# Mutating a minibinder against a Limosilactobacillus iron compound ABC transporter ATP-binding component

Target sequence: MPAMFKLDHVTFAYPHQAPLIQDLTIGVPTGQLTCLVGPNGSGKSTLFKLLTRSQKPQSGTVTMDGQDVWAYSPREFARQVAIVHQHNPVYDEIKVRDLVVMGRLPYQSLLSDFPATDEKGEAILAELGLTDLVDRPLLTLSGGQQQLVWLAAALNQDAQAIFLDEPTTYLDLHFQVNFLKLLQRIQAQRQLTIVMIIHDLNQALQYGQHCLLFKEGQVVDSGAPEQVLSAERVSEVFNLDCYQVATPAGMRLFQN

Starting binder: MKKWSELTAEQQIDFLSVLRMEIELAEEYQEEFKEFEKFVERKAAEGASEEEMQKLLEKYERFSKPYNTLMAVIKGRMLYILNQ

The two are predicted to dock like this:
């Protein structure tokens, strides 16, 4: 299975602390939705930051398409990787259009020509059902709508990889389901590589195509979510007592 | 709001890492604004027409708006993290 991202013997630690990630070698498959799952403090966020060149490893290499992520210029990397953060507060009055257009910034230069309008951004807003909100200040939108606008901006970057940090955790269940279904559809249509930190293991089972299961700074299993997130494995990793039930939507996990 | 000096080293590193892509991109564009200013000054000295200078101004304005949006995003994220 081809991997868009690879870690090769990667170690990371905060100053004066034991390594959070030690000698890790793994890959993230191209063109799949990969879920990062595991207990808090197990290494999920650290891997996310290493993959997005948000933190530099102490040793080893992190590559994207065979090139060290730190060898790209900021603009070059932003053309390939977009991030949707868990919390995206904006204190200034920014309109939906303004945020979506910002996604084109990596392709614009004062020293060369660039388009006066953002036809791609307009098409993305239409695809996400946001066209009527285009001139609304972002702050007047619901939290769910705001998250869709951030996704629109990330899509407007035209990146081949999108990283999402707990994108639905603080939203109502209806929006969580609709957002994840939308994300799944967009991933398939555009053949995107998606990496998502997710706490709800049943959402990983339902919407994920690949899964990295973390414990204590290591990836203890990887593969299809149904194979990785068995009741036995989840019970061991999370120190819980789980069982699994087959449903029309696939296997689901429950605690005793 | 917490002061920078009240954060642990881990918190400081995590704070900067959340903003790294946006800050590095913004820094790259700040250098481009400087180069563009030099380019505009050179064009004016070479006797560029009013039409040419107006096109440069329009380009500057079109580019500046998304850059200002990026700076507002950075500001919002900084304020959020420091209020945690």
């Amino acid at each position: 299975m081809p991997a868009m991202f690879k870690l090769d013997h990667v170690t990371f630690a905060y100053p004066h602390q034991a390594p959070l990630i030690q000698d890790l070698t793994i890959g993230v498959p191209t063109g799949q939705l990969t879920c990062l799952v595991g207990p808090n403090g197990s290494g999920k966020s650290t891997l996310f930051k290493l993959l997005t060149r948000s933190q530099k490893p102490q040793s080893g290499t992190v590559t994207m398409d065979g090139q060290d992520v730190w060898a790209y210029s900021p603009r070059e990397f932003a053309r390939q990787v977009a991030i949707v953060h868990q919390h995206n507060p904006v204190y200034d009055e920014i309109k939906v259009r303004d945020l979506v257009v910002m996604g084109r910034l990596p392709y614009q230069s004062l020293l060369s020509d660039f388009p006066a309008t953002d036809e791609k951004g307009e098409a993305i807003l239409a695809e996400l059902g946001l066209t009527d909100l285009v001139d609304r200040p972002l702050l007047t939108l619901s939290g769910g709508q705001q998250q869709l606008v951030w996704l629109a901006a990330a899509l407007n970057q035209d990146a081949q990889a999108i990283f999402l940090d707990e994108p639905t955790t603080y939203l109502d269940l209806h929006f969580q389901v609709n957002f994840l279904k939308l994300l799944q559809r967009i991933q398939a249509q555009r053949q995107l590589t998606i990496v998502m930190i997710i706490h709800d293991l049943n959402q990983a089972l339902q919407y994920g195509q690949h899964c990295l299961l973390f414990k204590e700074g290591q990836v203890v299993d990887s593969g299809a979510p149904e194979q990785v997130l068995s009741a036995e494995r989840v019970s061991e990793v999370f120190n819980l007592d789980c069982y699994q039930v087959a449903t029309p939507a696939g296997m689901r996990l429950f605690q005793n | 709001m917490k002061k920078w000096s009240e954060l642990t080293a881990e918190q400081q590193i995590d704070f900067l890492s959340v903003l790294r892509m946006e800050i590095e991109l913004a820094e790259e564009y700040q250098e481009e604004f400087k180069e563009f200013e030099k380019f505009v000054e050179r064009k004016a000295a070479e006797g560029a027409s009013e039409e040419e200078m107006q096109k440069l101004l329009e380009k500057y304005e079109r580019f500046s708006k998304p850059y200002n949006t990026l700076m507002a995003v950075i500001k919002g994220r900084m304020l959020y993290i420091l209020n945690q």

All structures and effects here were computed, not measured, with each outcome coming from a comparison of predicted interfaces.

## Helix 1 and the facing end of helix 2

The first mutant combined Y29->D and E32->L in the binder. Y29 had lain against target R75 and L105, while E32 salt-bridged R75 and hydrogen-bonded to S109 and the L110 backbone. It scored below the starting design, which remained the incumbent. D29 formed its own bridge to R75, but L32 only grazed the target. Losing the aromatic ring or the glutamate's polar contacts could explain the drop.

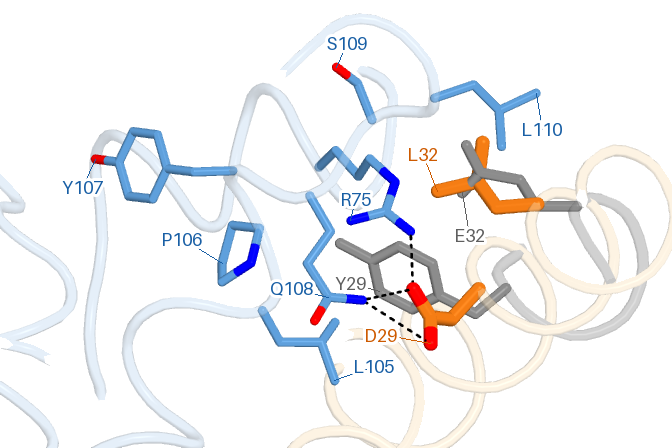
Y29->D and E32->L near target R75, L105 and L110, with old side chains gray, new ones orange and target residues blue. The close-ups each come from a single predicted structure, whose polar contacts are dashed; the text goes by what most predictions agree on, which may be fewer bonds.

Next came D14->W and R77->H. Binder D14 had bonded to target Y14, Q55 and K49, and R77 to target H85 and N88. The pair was predicted to be tolerated, without displacing the incumbent. In a shifted pose, W14 reached target F48, I83 and H85, and H77 met P89, perhaps offsetting the lost bonds.

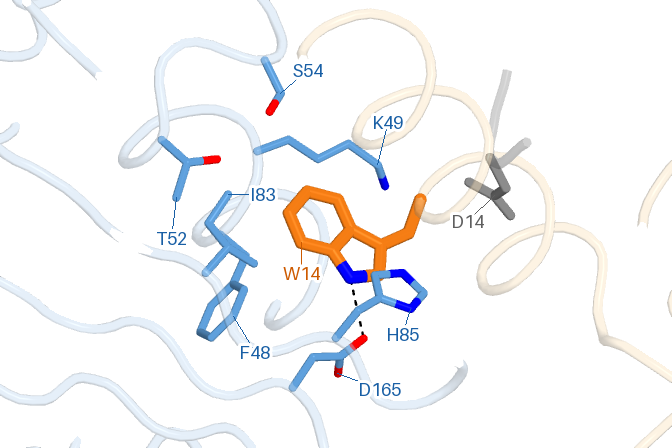
D14->W near target F48, I83 and H85, with the old binder laid onto the new pose.

D14->R and A72->I altered the same aspartate and an alanine resting on target D92 and I94. Predicted affinity was essentially unchanged. I72 kept the alanine's partners and R14 found no lasting ones, suggesting that D14's bonds were dispensable.

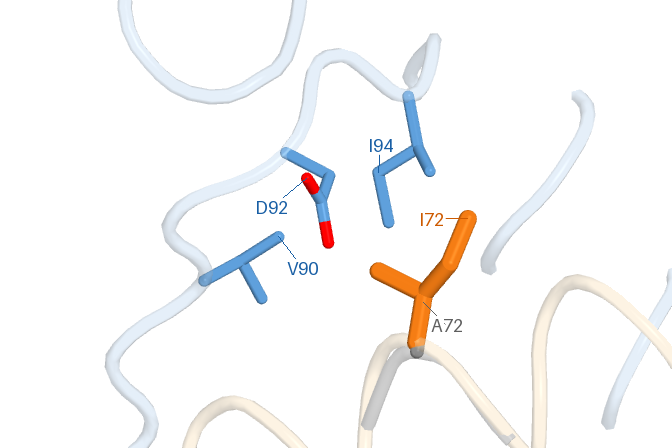
A72->I beside target V90, D92 and I94.

E32->M replaced the glutamate bridging target R75, and G76->V a glycine that skimmed target P89 and Y91. This mutant scored below the incumbent. V76 added contact with target P89 through Y91, but M32 lay against S109 and L110 without polar bonds. Losing E32 was again a plausible cause, though valine also suits helices poorly.

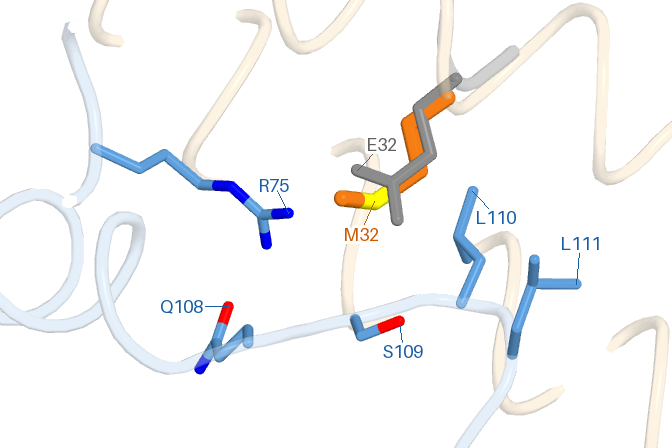
E32->M near target R75, S109 and L110.

E10->D and E28->T shortened two binder glutamates, the first touching target Y14 and Q17, the second P74 and R75. The mutations were predicted to be tolerated. D10 still hydrogen-bonded to Q17, while T28 hardly reached its neighbors, so the surrendered contacts probably mattered little here.

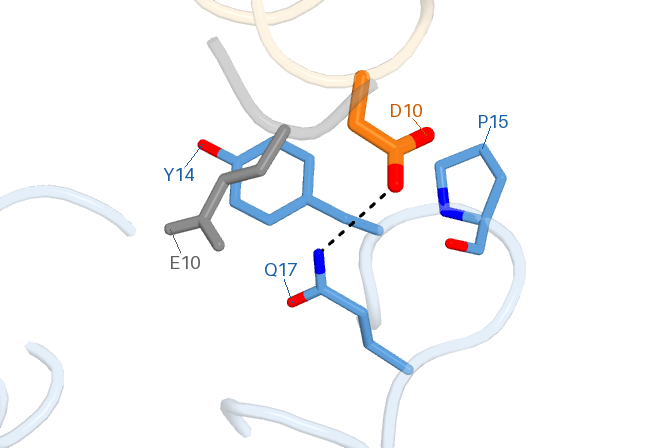
E10->D beside target Y14, P15 and Q17.

## The target's L105–F114 stretch and Y14–Q55 patch

F63->Y came with G76->A. Binder F63 had nestled among target L105, Q108, S109, L110 and F114, and G76 sat near P89 and Y91. The mutant scored level with the incumbent. Y63 kept its partners except L105, and A76 touched P89 and Y91, so both sites apparently had room for a small addition.

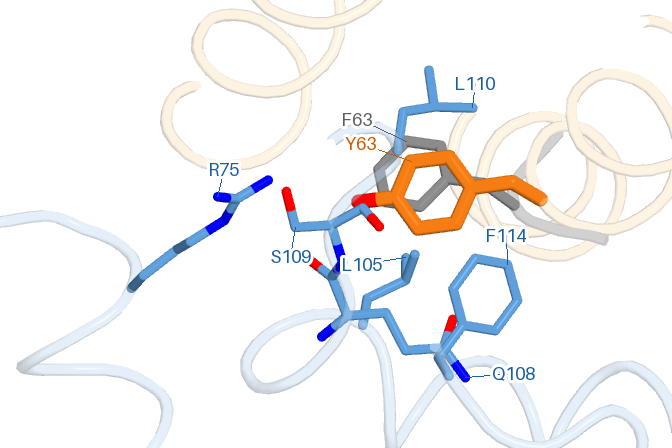
F63->Y among target L105, Q108, L110 and F114.

D14->W returned alongside F36->I and K75->Y. Besides D14's polar contacts, this involved F36, which covered target L110 and L111, and K75, which salt-bridged target D92. Predicted affinity was far lower. Neither W14 nor Y75 held a stable contact, and I36 reached only L110. Since W14 had been tolerated in other company, suspicion fell on the other mutations or the combination.

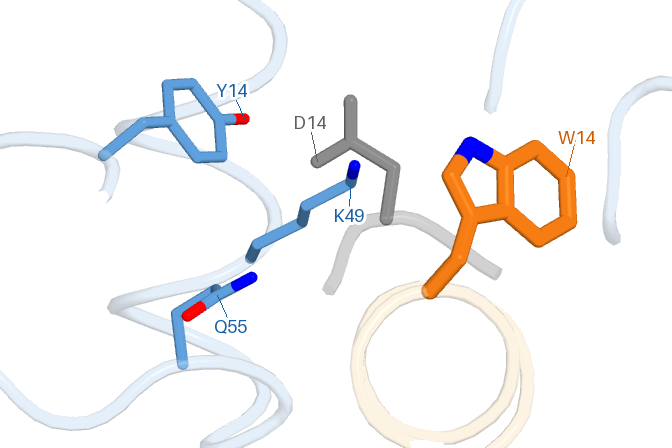
D14->W near target Y14, K49 and Q55.

The next mutant carried V18->S, R20->L and K59->M. Binder V18 had brushed target H85, R20 had contacted S54 and W70, and K59 had hydrogen-bonded to the backbone of L110 and S112. It scored about the same as the incumbent. L20 and M59 largely let go, while new hydrogen bonds from S18 to target H85 and S17 to target Q55 may have compensated.

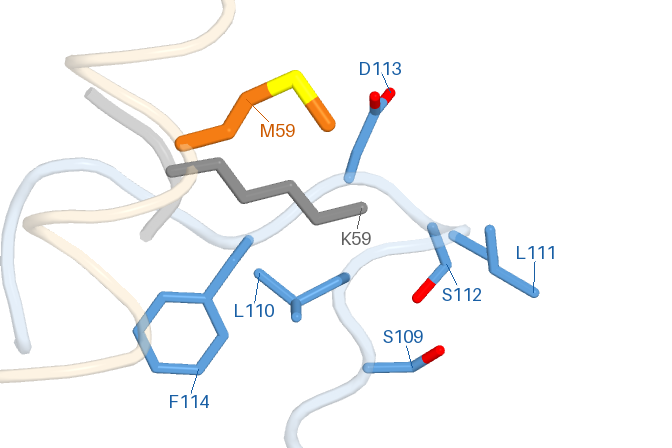
K59->M beside target L110, S112 and F114.

K59->R and P66->S changed that lysine and a helix 2 proline lying against target V101 and L105. The pair was predicted to be advantageous and became the incumbent. R59 spread across target L110, S112, D113 and F114, S66 hydrogen-bonded to Q108, and binder R62 gained a salt bridge to D113. Arginine's broader reach may have helped, as may removing a proline from a helix.

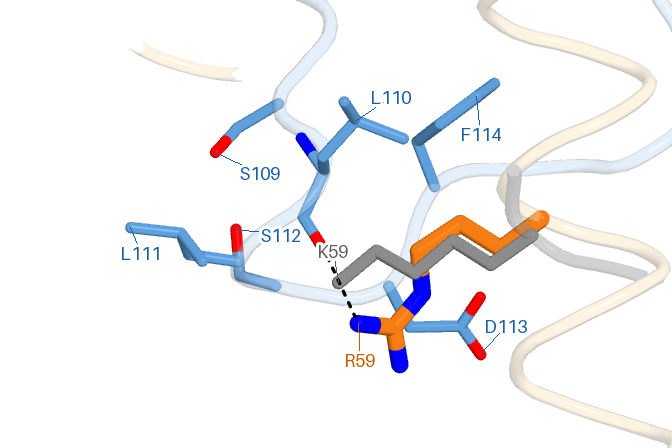
K59->R against target L110, S112, D113 and F114.

## Along helix 1

On that background came L16->K, V18->I and F33->M. Binder L16 had no regular partner, V18 grazed target H85, and F33 touched L110. Predicted affinity held steady, and the mutations were not kept. Each replacement behaved like its predecessor, which probably explains the tie.

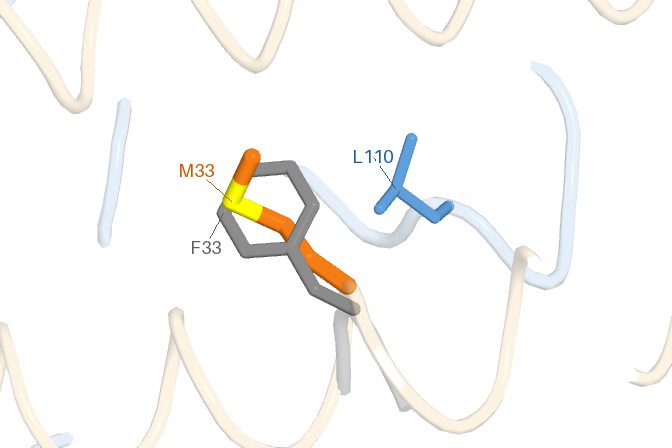
F33->M beside target L110.

I13->Y and M21->Q were then combined with F33->M. Binder I13 had rested on target Y14 and P15, M21 on F77 and I83, and F33 on L110. Scoring above the incumbent, this mutant took its place. Y13 extended to target Q55, and Q21 traded hydrophobic contacts for hydrogen bonds to S54 and the backbone of T52 and R53. M33 still touched L110 and had been part of a neutral mutant, making Y13 and Q21 the likelier contributors.

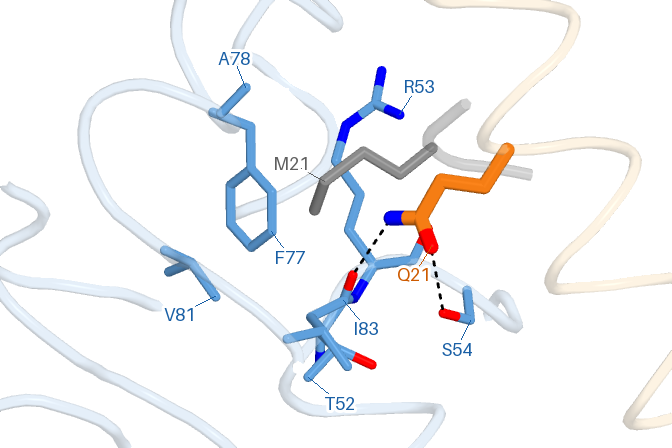
M21->Q near target T52, R53, S54, F77 and I83.

S17->D, E32->L and R77->D followed. Binder S17 had contacted target S54 and Q55, E32 had bonded to R75 and L110, and R77 to H87 and N88. The set was predicted to be severely damaging. D17 kept a hydrogen bond to Q55, but L32 lost the salt bridge and D77 scarcely reached P89. Removing polar anchors on both helices may have been too much.

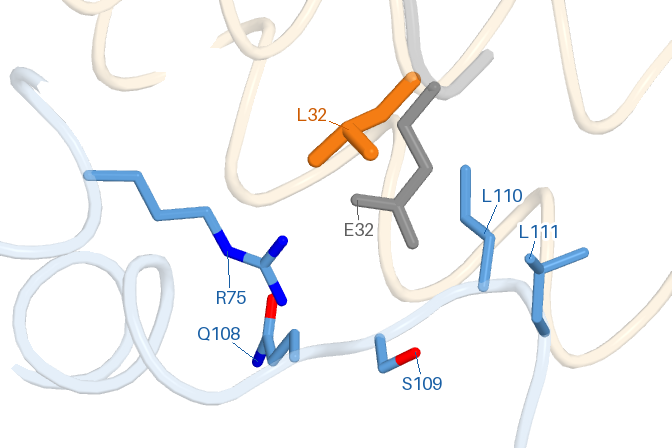
E32->L near target R75, S109 and L110.

## Across both helices

D14->E, R59->K and V73->F changed the aspartate bonded to target Y14 and Q55, the arginine bridging D113, and a valine against M102 and W150. Predicted affinity was lower than the incumbent's. E14 disengaged, K59 lost D113, and F73 additionally reached target H85 and N88. The result was consistent with a preference for R59, although the bulkier F73 could also have been responsible.

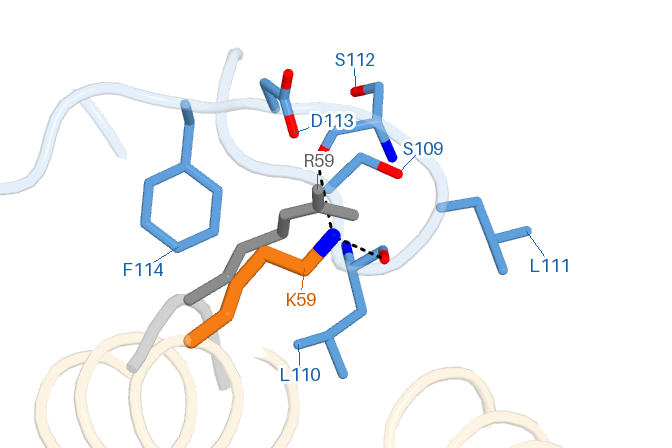
R59->K beside target L110, D113 and F114.

E28->A and L79->F replaced binder residues touching target R75 and Y91, respectively. This pair scored below the incumbent. A28 lost contact, F79 stayed on Y91, and the bridge from binder K75 to target D92 disappeared. Shortening E28 had been tolerated earlier, so the larger F79 may have disturbed its surroundings.

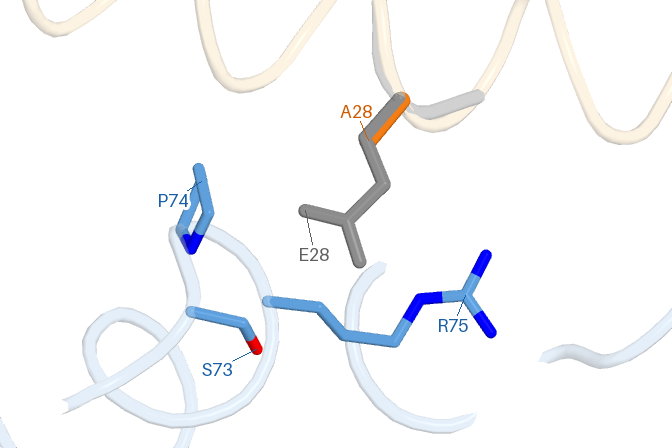
E28->A near target S73, P74 and R75.

V18->Q and Y80->L altered a valine now against target K49 and H85 and a tyrosine on target P89. The combination was predicted to be damaging. Q18 hydrogen-bonded to H85 and L80 still met P89, but binder Q21 lost target S54 and the bridge to D92 broke again. These indirect losses might account for the decline.

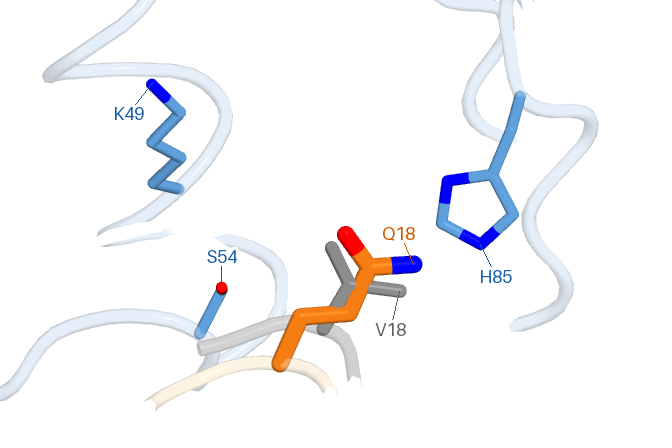
V18->Q near target K49, S54 and H85.

## The whole interface

The best design carried I13->Y, M21->Q, F33->M, K59->R and P66->S. It scored far above the start, with a confidently predicted interface.

Final binder: MKKWSELTAEQQYDFLSVLRQEIELAEEYQEEMKEFEKFVERKAAEGASEEEMQKLLERYERFSKSYNTLMAVIKGRMLYILNQ

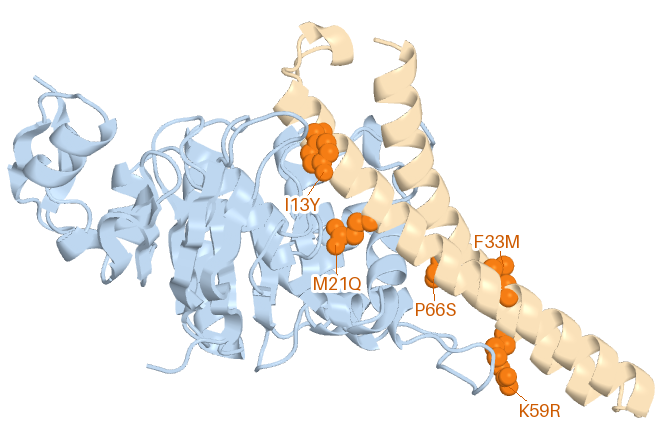
The final complex, with the target pale blue, the binder pale orange and mutated side chains as orange spheres.

Mutations were always combined, so individual preferences remain inferences. On helix 1, the predictions favored aromatic Y13 over target Y14 and P15, polar Q21 at T52 through S54, and acidic E32 against R75. On helix 2, they favored R59 beside R62 at target D113, and serine over proline at 66. The models also retained hydrophobic binder residues around target L110 (M33, F36, F63) and M102 (L70, V73), along with K75 at target D92 and R77 at H87 and N88.

Binder positions 10, 14, 16 and 33 appeared more forgiving. The predictions argued against hydrophobic replacements for E32 and against disrupting the bridge to target D92, since every mutant that did either scored lower.